# Mutating a helical minibinder against TraM

The target was the TraM protein of Gammaproteobacteria, or possibly one domain of it. The site was a mostly helical surface mixing aromatic, aliphatic and charged side chains.

Target sequence: MTKIIPTDKPGHSRRDVSAFGADTIRQSFTLDFVHYRDQMTQLGERYSEVGFEDYYKALVASNVLKAVKDQRMNLWVDVGPGVIRGSGTIGDKFAWEYQYPVTLKLDGQQSGSPPQRFIFTLRIQQTDVRVKNAGLEVTQVITTNAN

Starting binder, 67 residues: MTKRERAEKLLKKYKNMKPEEIVEYLSEEEAEDLFDVLIEMMHEDGDYSQRYFKLFYYLIKFLDELQ

Predicted complex (target, then binder):
């Protein structure tokens, strides 16, 4: 039975929130050229509208979606440990900010592309579990090159 | 008619409708066509508005619920 948790107070452990962010990055940036459409489709539960826009802009800026779709490459991701940068209430919803070291690799010609390294900063906000099953969603993605 | 032409016809047909409402009028096949083509359209040079990002978001949610 799912208990209704007030959204303006923390209802998730830091470990669970950190794992949610890392899992979201893994799902968002593991795309194969055969199934990338279905893989992206499954992301609707993980992002707010604004967060999804940030994610898509990150894909475009790194040129990885075009490589997967047009050049028949596979995108792989390695996500390192998350570091909490802060938490608090934004509007009427509690939120956490985590940073992750992220390595992206494109492989369609057997290790032809060098890895790209980033720091991903995610804002993860609490939601009503009746609206989103996890009770969490990513509402902001900021990427910076780590090279 | 190509997949691209079908998707463009849908966008023109619903150009004045809110993105969240458009998905309610699409068949599964039409939503899949539009999803595939929107990826292409958003990667092309041009002035694609917040409207396309919103439509893409609601298409993902719609298609995810069908799974």
């Amino acid at each position: 039975m799912t208990k209704i948790i007030p959204t303006d107070k923390p209802g998730h452990s830091r470990r669970d929130v950190s794992a949610f962010g890392a899992d979201t990055i893994r799902q968002s940036f593991t795309l194969d050229f055969v199934h990338y459409r279905d893989q992206m489709t499954q992301l609707g539960e993980r992002y707010s509208e604004v967060g999804f826009e940030d994610y898509y802009k990150a894909l475009v800026a790194s040129n990885v979606l075009k490589a997967v779709k047009d050049q028949r490459m596979n995108l792989w991701v390695d996500v390192g440990p998350g570091v909490i940068r802060g938490s608090g209430t934004i509007g009427d919803k509690f939120a956490w900010e985590y940073q992750y070291p992220v390595t992206l690799k494109l492989d369609g010609q057997q290790s032809g592309s060098p890895p790209q390294r980033f720091i991903f900063t995610l804002r993860i906000q609490q939601t009503d579990v009746r609206v989103k099953n996890a009770g969490l969603e990513v509402t902001q993605v900021i990427t910076t090159n780590a090279n | 008619m190509t997949k691209r032409e079908r998707a463009e016809k849908l966008l023109k047909k619903y150009k004045n409708m809110k993105p969240e409402e458009i998905v309610e009028y699409l068949s599964e096949e039409e939503a899949e066509d539009l999803f595939d083509v929107l990826i292409e359209m958003m990667h092309e040079d041009g002035d694609y508005s917040q409207r396309y990002f919103k439509l893409f978001y609601y298409l993902i949610k719609f298609l995810d619920e069908l799974q």

Every structure and binding outcome here was computed, and none came from an assay. Each step mutated the parent sequence, meaning the best binder up to that point. The starting binder could not be placed on TraM with confidence.

## Step 1: F35S

F35S removed an aromatic ring from binder helix 3, where no contacts could be assigned. Carrying it, the binder was predicted to bind worse than the parent sequence, which was kept. The variant had no reliable pose either, so I had no structural explanation.

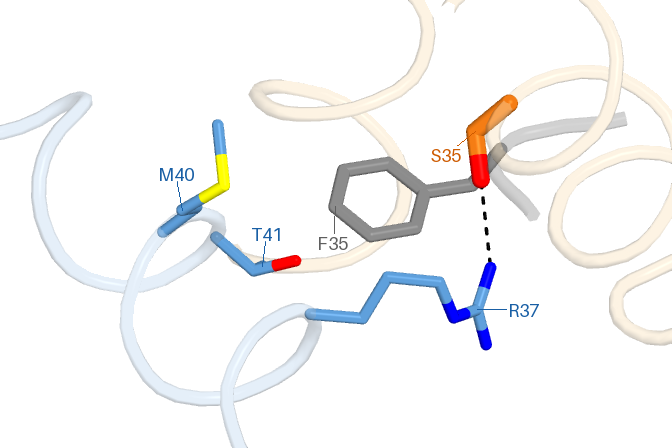
F35S beside target R37, M40 and T41, with the old side chain gray, the new one orange and target residues blue. These views use one predicted model apiece and draw its polar contacts as dashes; a bond that most other predictions lack is treated as absent in the text.

## Step 2: F35A+K54S+Y58I+I60L

These mutations changed one position in binder helix 3 and three in helix 4, all without known partners. The set was predicted to weaken binding and was dropped. Its placement remained too uncertain to suggest why.

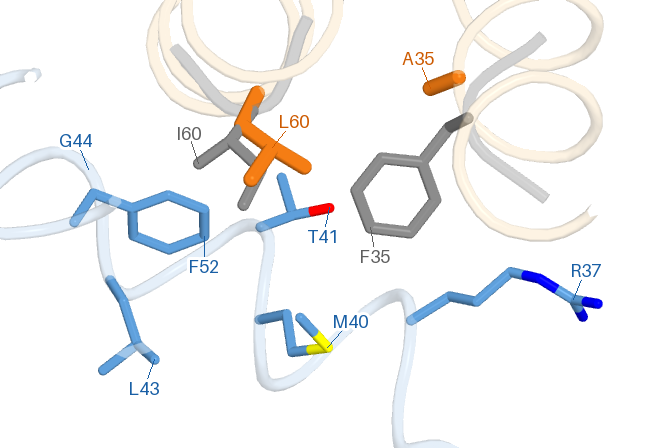
I60L and F35A with target R37, M40, T41, L43 and F52.

## Step 3: E32K+H43K+F56Y+D64L

This set made the same two helices more positive and added a hydroxyl to binder F56, again with no contacts to go on. By the model's reckoning, the variant was a weaker binder, so the starting sequence stayed. There was still no dependable interface to interpret.

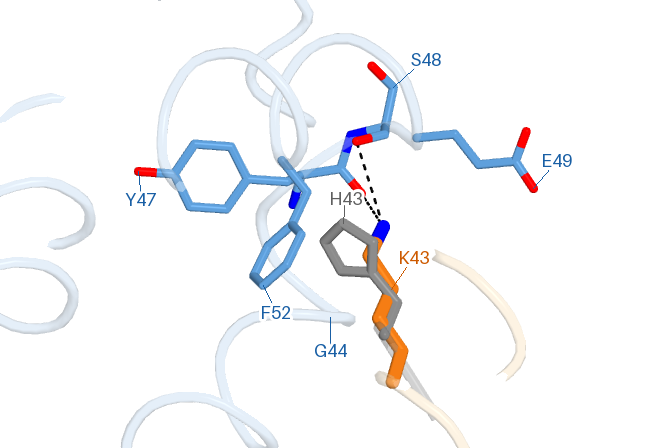
H43K with target Y47, S48, E49 and F52, the old binder laid onto the new pose.

## Step 4: Y48H

Y48H exchanged a tyrosine with no assignable contacts, in the loop between binder helices 3 and 4, for a smaller ring. The predicted consequence was a large gain in binding, and the variant became the parent sequence. The binder now had a defined pose, yet its H48 made no persistent contact with TraM. The effect may have been indirect, perhaps through the loop's conformation.

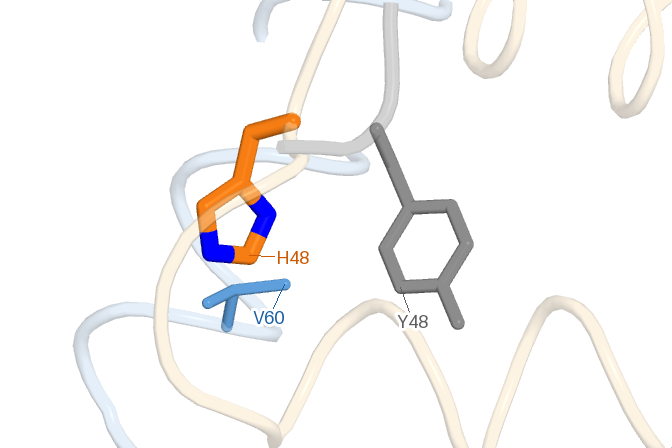
Y48H with target V60.

## Step 5: L38K+Q50I+I60L+D64E

Binder L38, in helix 3, had no regular partner. In helix 4, Q50 hydrogen-bonded to target E53, I60 lay against target T41 and F52, and D64 touched target T41. With all four mutated, modelled binding weakened sharply, and the set was discarded. The pose became unreliable, and no single mutation could be blamed.

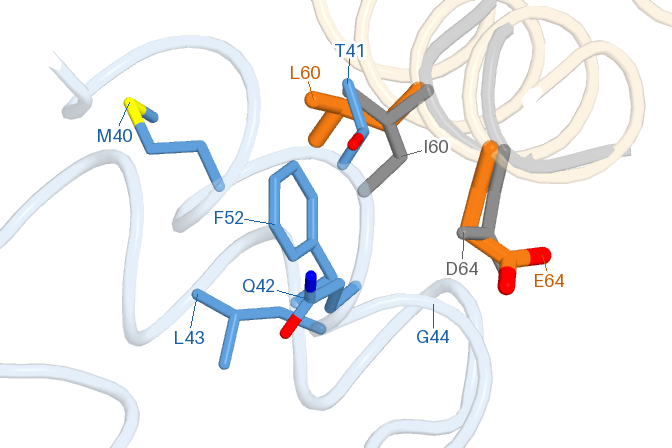
I60L and D64E with target M40, T41, Q42 and F52, the variant laid onto the earlier pose.

## Step 6: Y57F

Binder Y57, in helix 4, rested on target S48, E49 and F52 and hydrogen-bonded to target K132 and the backbone of target Y47. With Y57F, the binder appeared in the model to bind less tightly, so tyrosine stayed. Phenylalanine kept the packing but lost both hydrogen bonds, suggesting that the hydroxyl was useful in this background.

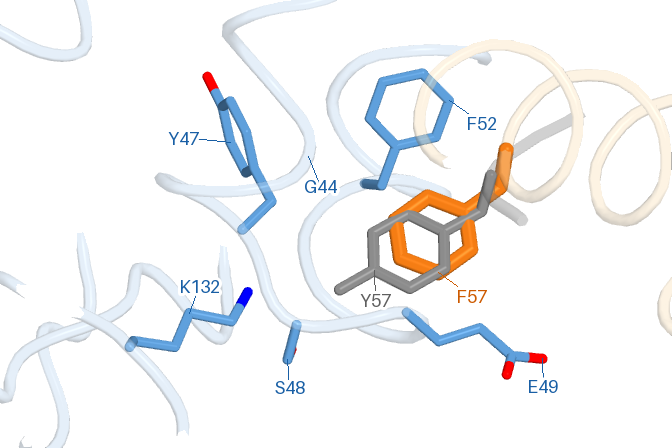
Y57F with target Y47, S48, E49, F52 and K132.

## Step 7: Q50R+K54Y+F56Y

Along binder helix 4, Q50 hydrogen-bonded to target E53, K54 formed a salt bridge with target E49, and F56 sat among target M40, F52 and Y56. Carrying these mutations, the binder was predicted to bind far worse and was set aside. No trustworthy pose remained. Removing a charge pair and pushing a hydroxyl into a hydrophobic patch were both plausible costs.

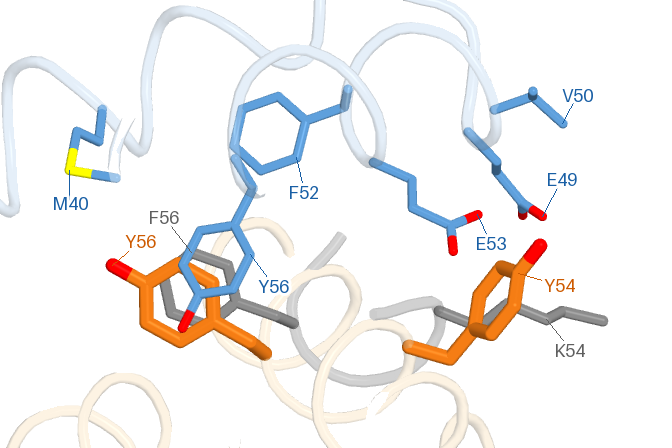
F56Y and K54Y with target M40, E49, F52, E53 and Y56.

## Step 8: H43F+H48Q+Y57R+I60F

Binder H43, in helix 3, touched target K66, while H48 had no partner. Binder Y57 and I60 both met target F52, alongside their other contacts. The four mutations were predicted to weaken binding greatly and were not kept. The binder could no longer be placed reliably, possibly because the surface around target F52 suited neither arginine's charge nor phenylalanine's extra bulk.

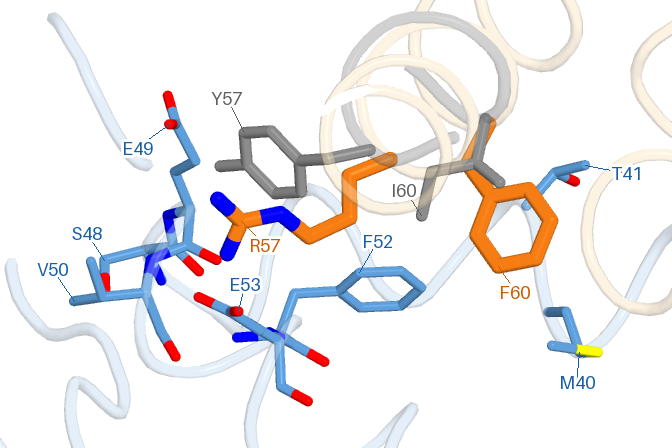
I60F and Y57R with target M40, T41, E49 and F52, the variant laid onto the earlier pose.

## Step 9: F56Y+K61Q

Binder F56 occupied the patch at target M40, F52 and Y56, and binder K61, also in helix 4, lay near the like charge of target K132. By the model's reckoning, this variant was much weaker, and the parent sequence stood. The pose was lost even though glutamine should have eased repulsion. I suspected the added hydroxyl, although F56Y was never tested alone.

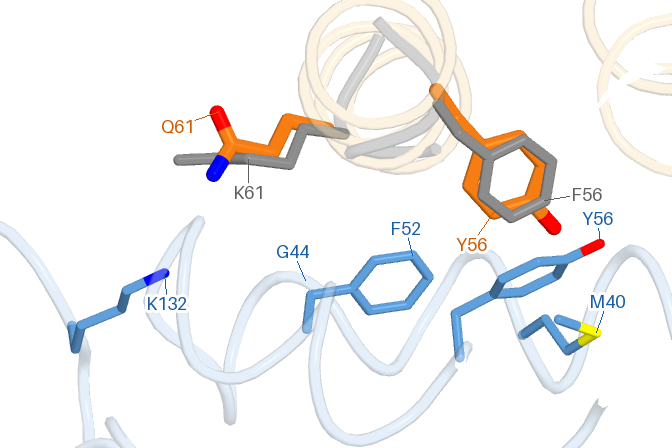
F56Y and K61Q with target M40, G44, F52, Y56 and K132.

## Step 10: F53I+D64K

In binder helix 4, F53 leaned on target E53 and Y56, and D64 on target T41. The computed result of mutating both was a gain in binding, and the pair was carried forward. Binder I53 kept the same partners, K64 added packing and a hydrogen bond to target Q42, and binder Q67 gained a hydrogen bond to target T41. The new polar contacts may have helped, but the two mutations were not separated.

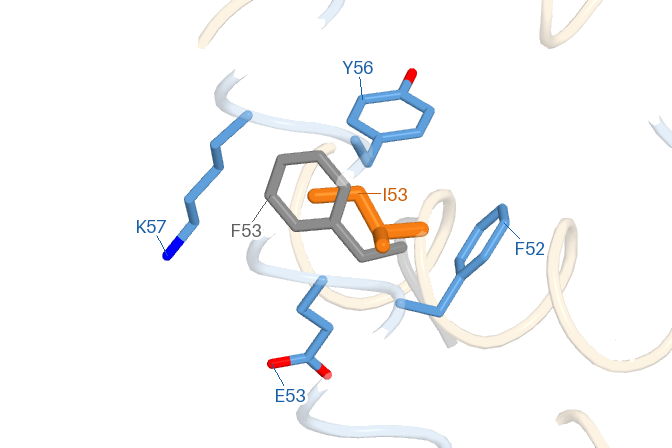
F53I with target F52, E53, Y56 and K57.

## Step 11: E44D+D45E+H48Y+Y57F

Binder E44 and D45, in helix 3, and H48 had no lasting contacts, whereas Y57 packed against target Y47, S48, E49 and F52 and bonded to the target backbone. With these mutations, predicted binding improved, giving a new parent sequence.

Binder D44 formed a salt bridge with target K69, though close to the like charge of target D70. The restored Y48 reached target V60, and F57 kept its packing without the hydrogen bond. Since H48Y undid step 4 and Y57F alone had been unfavorable, either the background mattered or the accompanying mutations compensated.

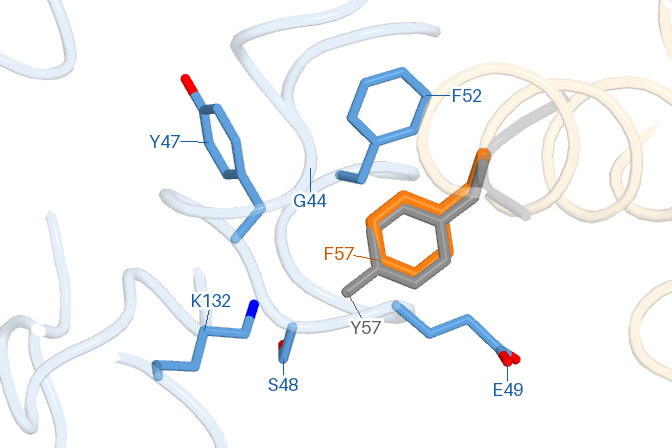
Y57F with target G44, Y47, S48, E49 and F52.

## Step 12: I60L

Binder I60 now nestled against target M40, T41, L43 and F52. With I60L, the binder appeared to bind less tightly in the model, and isoleucine was retained. Leucine lost the contact with target L43. As the two side chains are isomers, the branching probably mattered more than hydrophobicity.

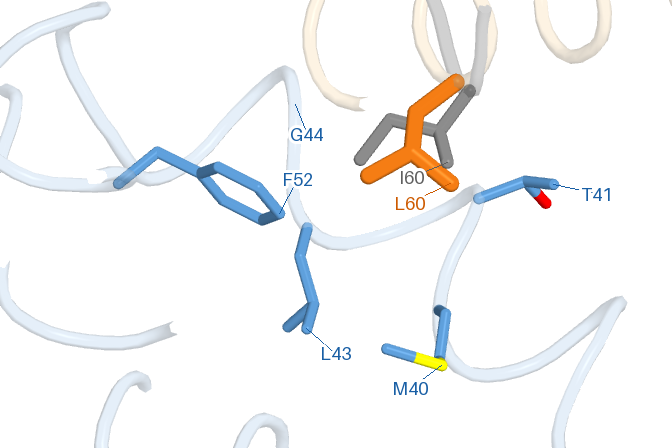
I60L with target M40, T41, L43 and F52.

## Step 13: I39T+D44L+Q50R+Y58K

From binder helix 3, I39 touched target K69 and D44 paired with its charge. From helix 4, Q50 and Y58 hydrogen-bonded to target E53 and E49, respectively. Carrying the four mutations, the binder was predicted to bind far worse and was dropped. Binder T39 touched target L65 and hydrogen-bonded to target K69, but L44, R50 and K58 found no stable partners. Those losses probably outweighed the contacts gained.

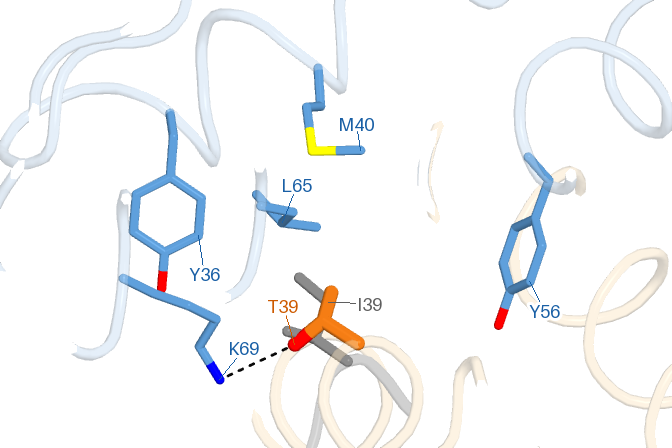
I39T with target Y36, M40, Y56, L65 and K69.

## Step 14: M42H+D47K+Q50K

Binder M42, in helix 3, lay on target Y56, loop residue D47 had no partner, and Q50 hydrogen-bonded to target E53. This set was predicted to strengthen binding and became the parent sequence. Binder H42 kept the packing and added a hydrogen bond to target Y56, K47 remained free, and K50 touched target E53 without a hydrogen bond. The histidine's bond and a positive charge near that glutamate were both possible contributors.

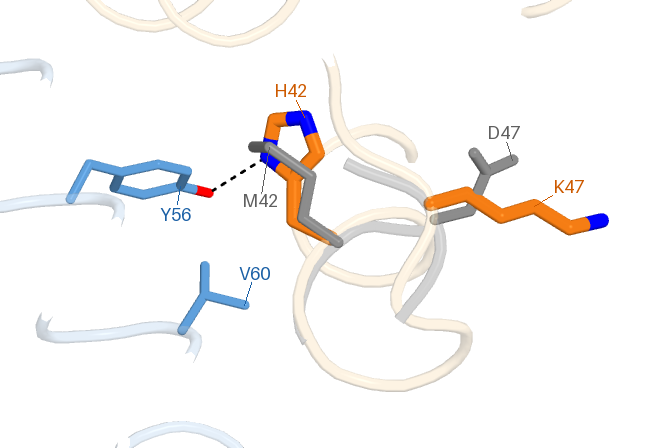
M42H and D47K with target Y56 and V60.

## Step 15: H43R+Y48N+I53V+K61A

Binder H43 hydrogen-bonded to target Y56 and packed among target Y56, L59, V60 and L65. Binder Y48 covered target K57 and V60, I53 met target F52, E53, Y56 and K57, and K61 touched target G44. By the model's reckoning, the variant was weaker, and it was not kept.

Binder R43 turned to hydrogen-bond with the backbone of target V60 and A61, V53 held only target E53 and Y56, and N48 and A61 disengaged. Thinner packing was the likely cost.

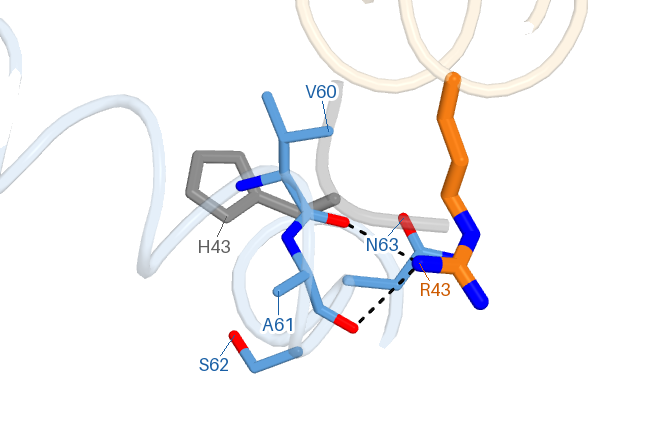
H43R with target V60, A61, S62 and N63, the old binder laid onto the new pose.

## Step 16: H42R+Y48R+K64R

Arginines replaced binder H42, which engaged target Y56; Y48, which lay on target K57 and V60; and K64, which met target T41 and Q42. The predicted consequence was a large loss of binding, so the parent sequence stayed. Binder R64 preserved lysine's contacts, but R42 and R48 lost theirs, and binder H43 lost its hydrogen bond to target Y56. That pointed tentatively to the first two mutations.

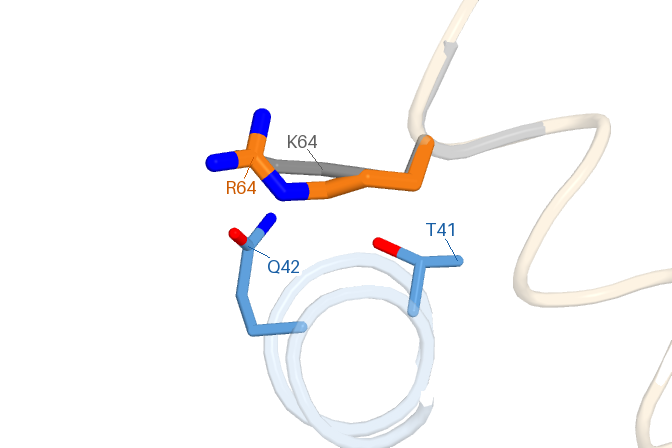
K64R with target T41 and Q42.

## Step 17: D36E+I53L

Binder D36, in helix 3, formed a salt bridge with target R37, and I53 sat against target F52, E53, Y56 and K57. With these two conservative mutations, computed binding weakened, and neither was kept. Binder E36 maintained the bridge, but L53 lost target F52 and E53, suggesting a poorer fit for leucine.

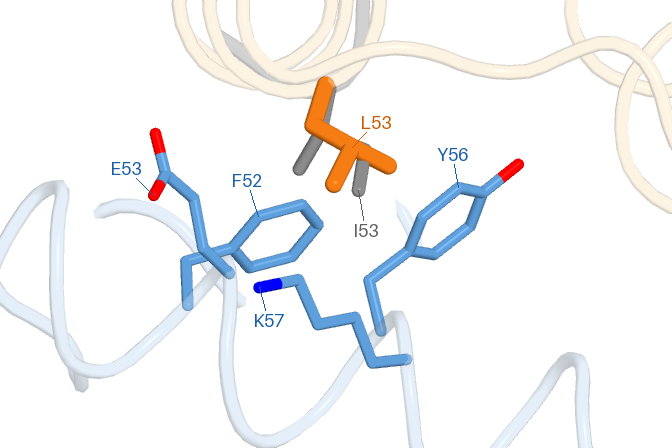
I53L with target F52, E53, Y56 and K57.

## The final design and what TraM favored

The best design came from step 14. It had a confidently modelled interface and was predicted to bind far better than the start, from which it differed by M42H+E44D+D45E+D47K+Q50K+F53I+Y57F+D64K.

Final sequence: MTKRERAEKLLKKYKNMKPEEIVEYLSEEEAEDLFDVLIEMHHDEGKYSKRYIKLFFYLIKFLKELQ

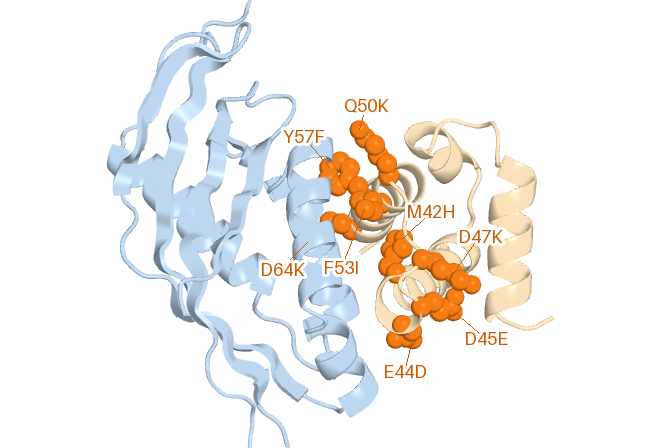
The final complex, with the target pale blue, the binder pale orange and side chains that differ from the start as orange spheres.

The predictions favored a hydrophobic face on binder helices 3 and 4, with F35, I39, I53, F56, F57 and I60 covering the surface around target M40, F52 and Y56. Beside it, binder histidines 42 and 43 combined packing with hydrogen bonds to target Y56, and binder Y48 laid a ring on target V60.

At the rim, the favored design matched charges: binder D36 with target R37, D44 with target K66 and K69, and K54 with target E49. Binder Y58 hydrogen-bonded to target E49, and binder K64 and Q67 to the target's T41–Q42 stretch.

The clearest thing to avoid was leucine in place of binder I60. From combined mutations only, the predictions also argued against tyrosine at binder position 56, leucine or valine at 53, and arginine at 42, 43, 48, 50 or 57.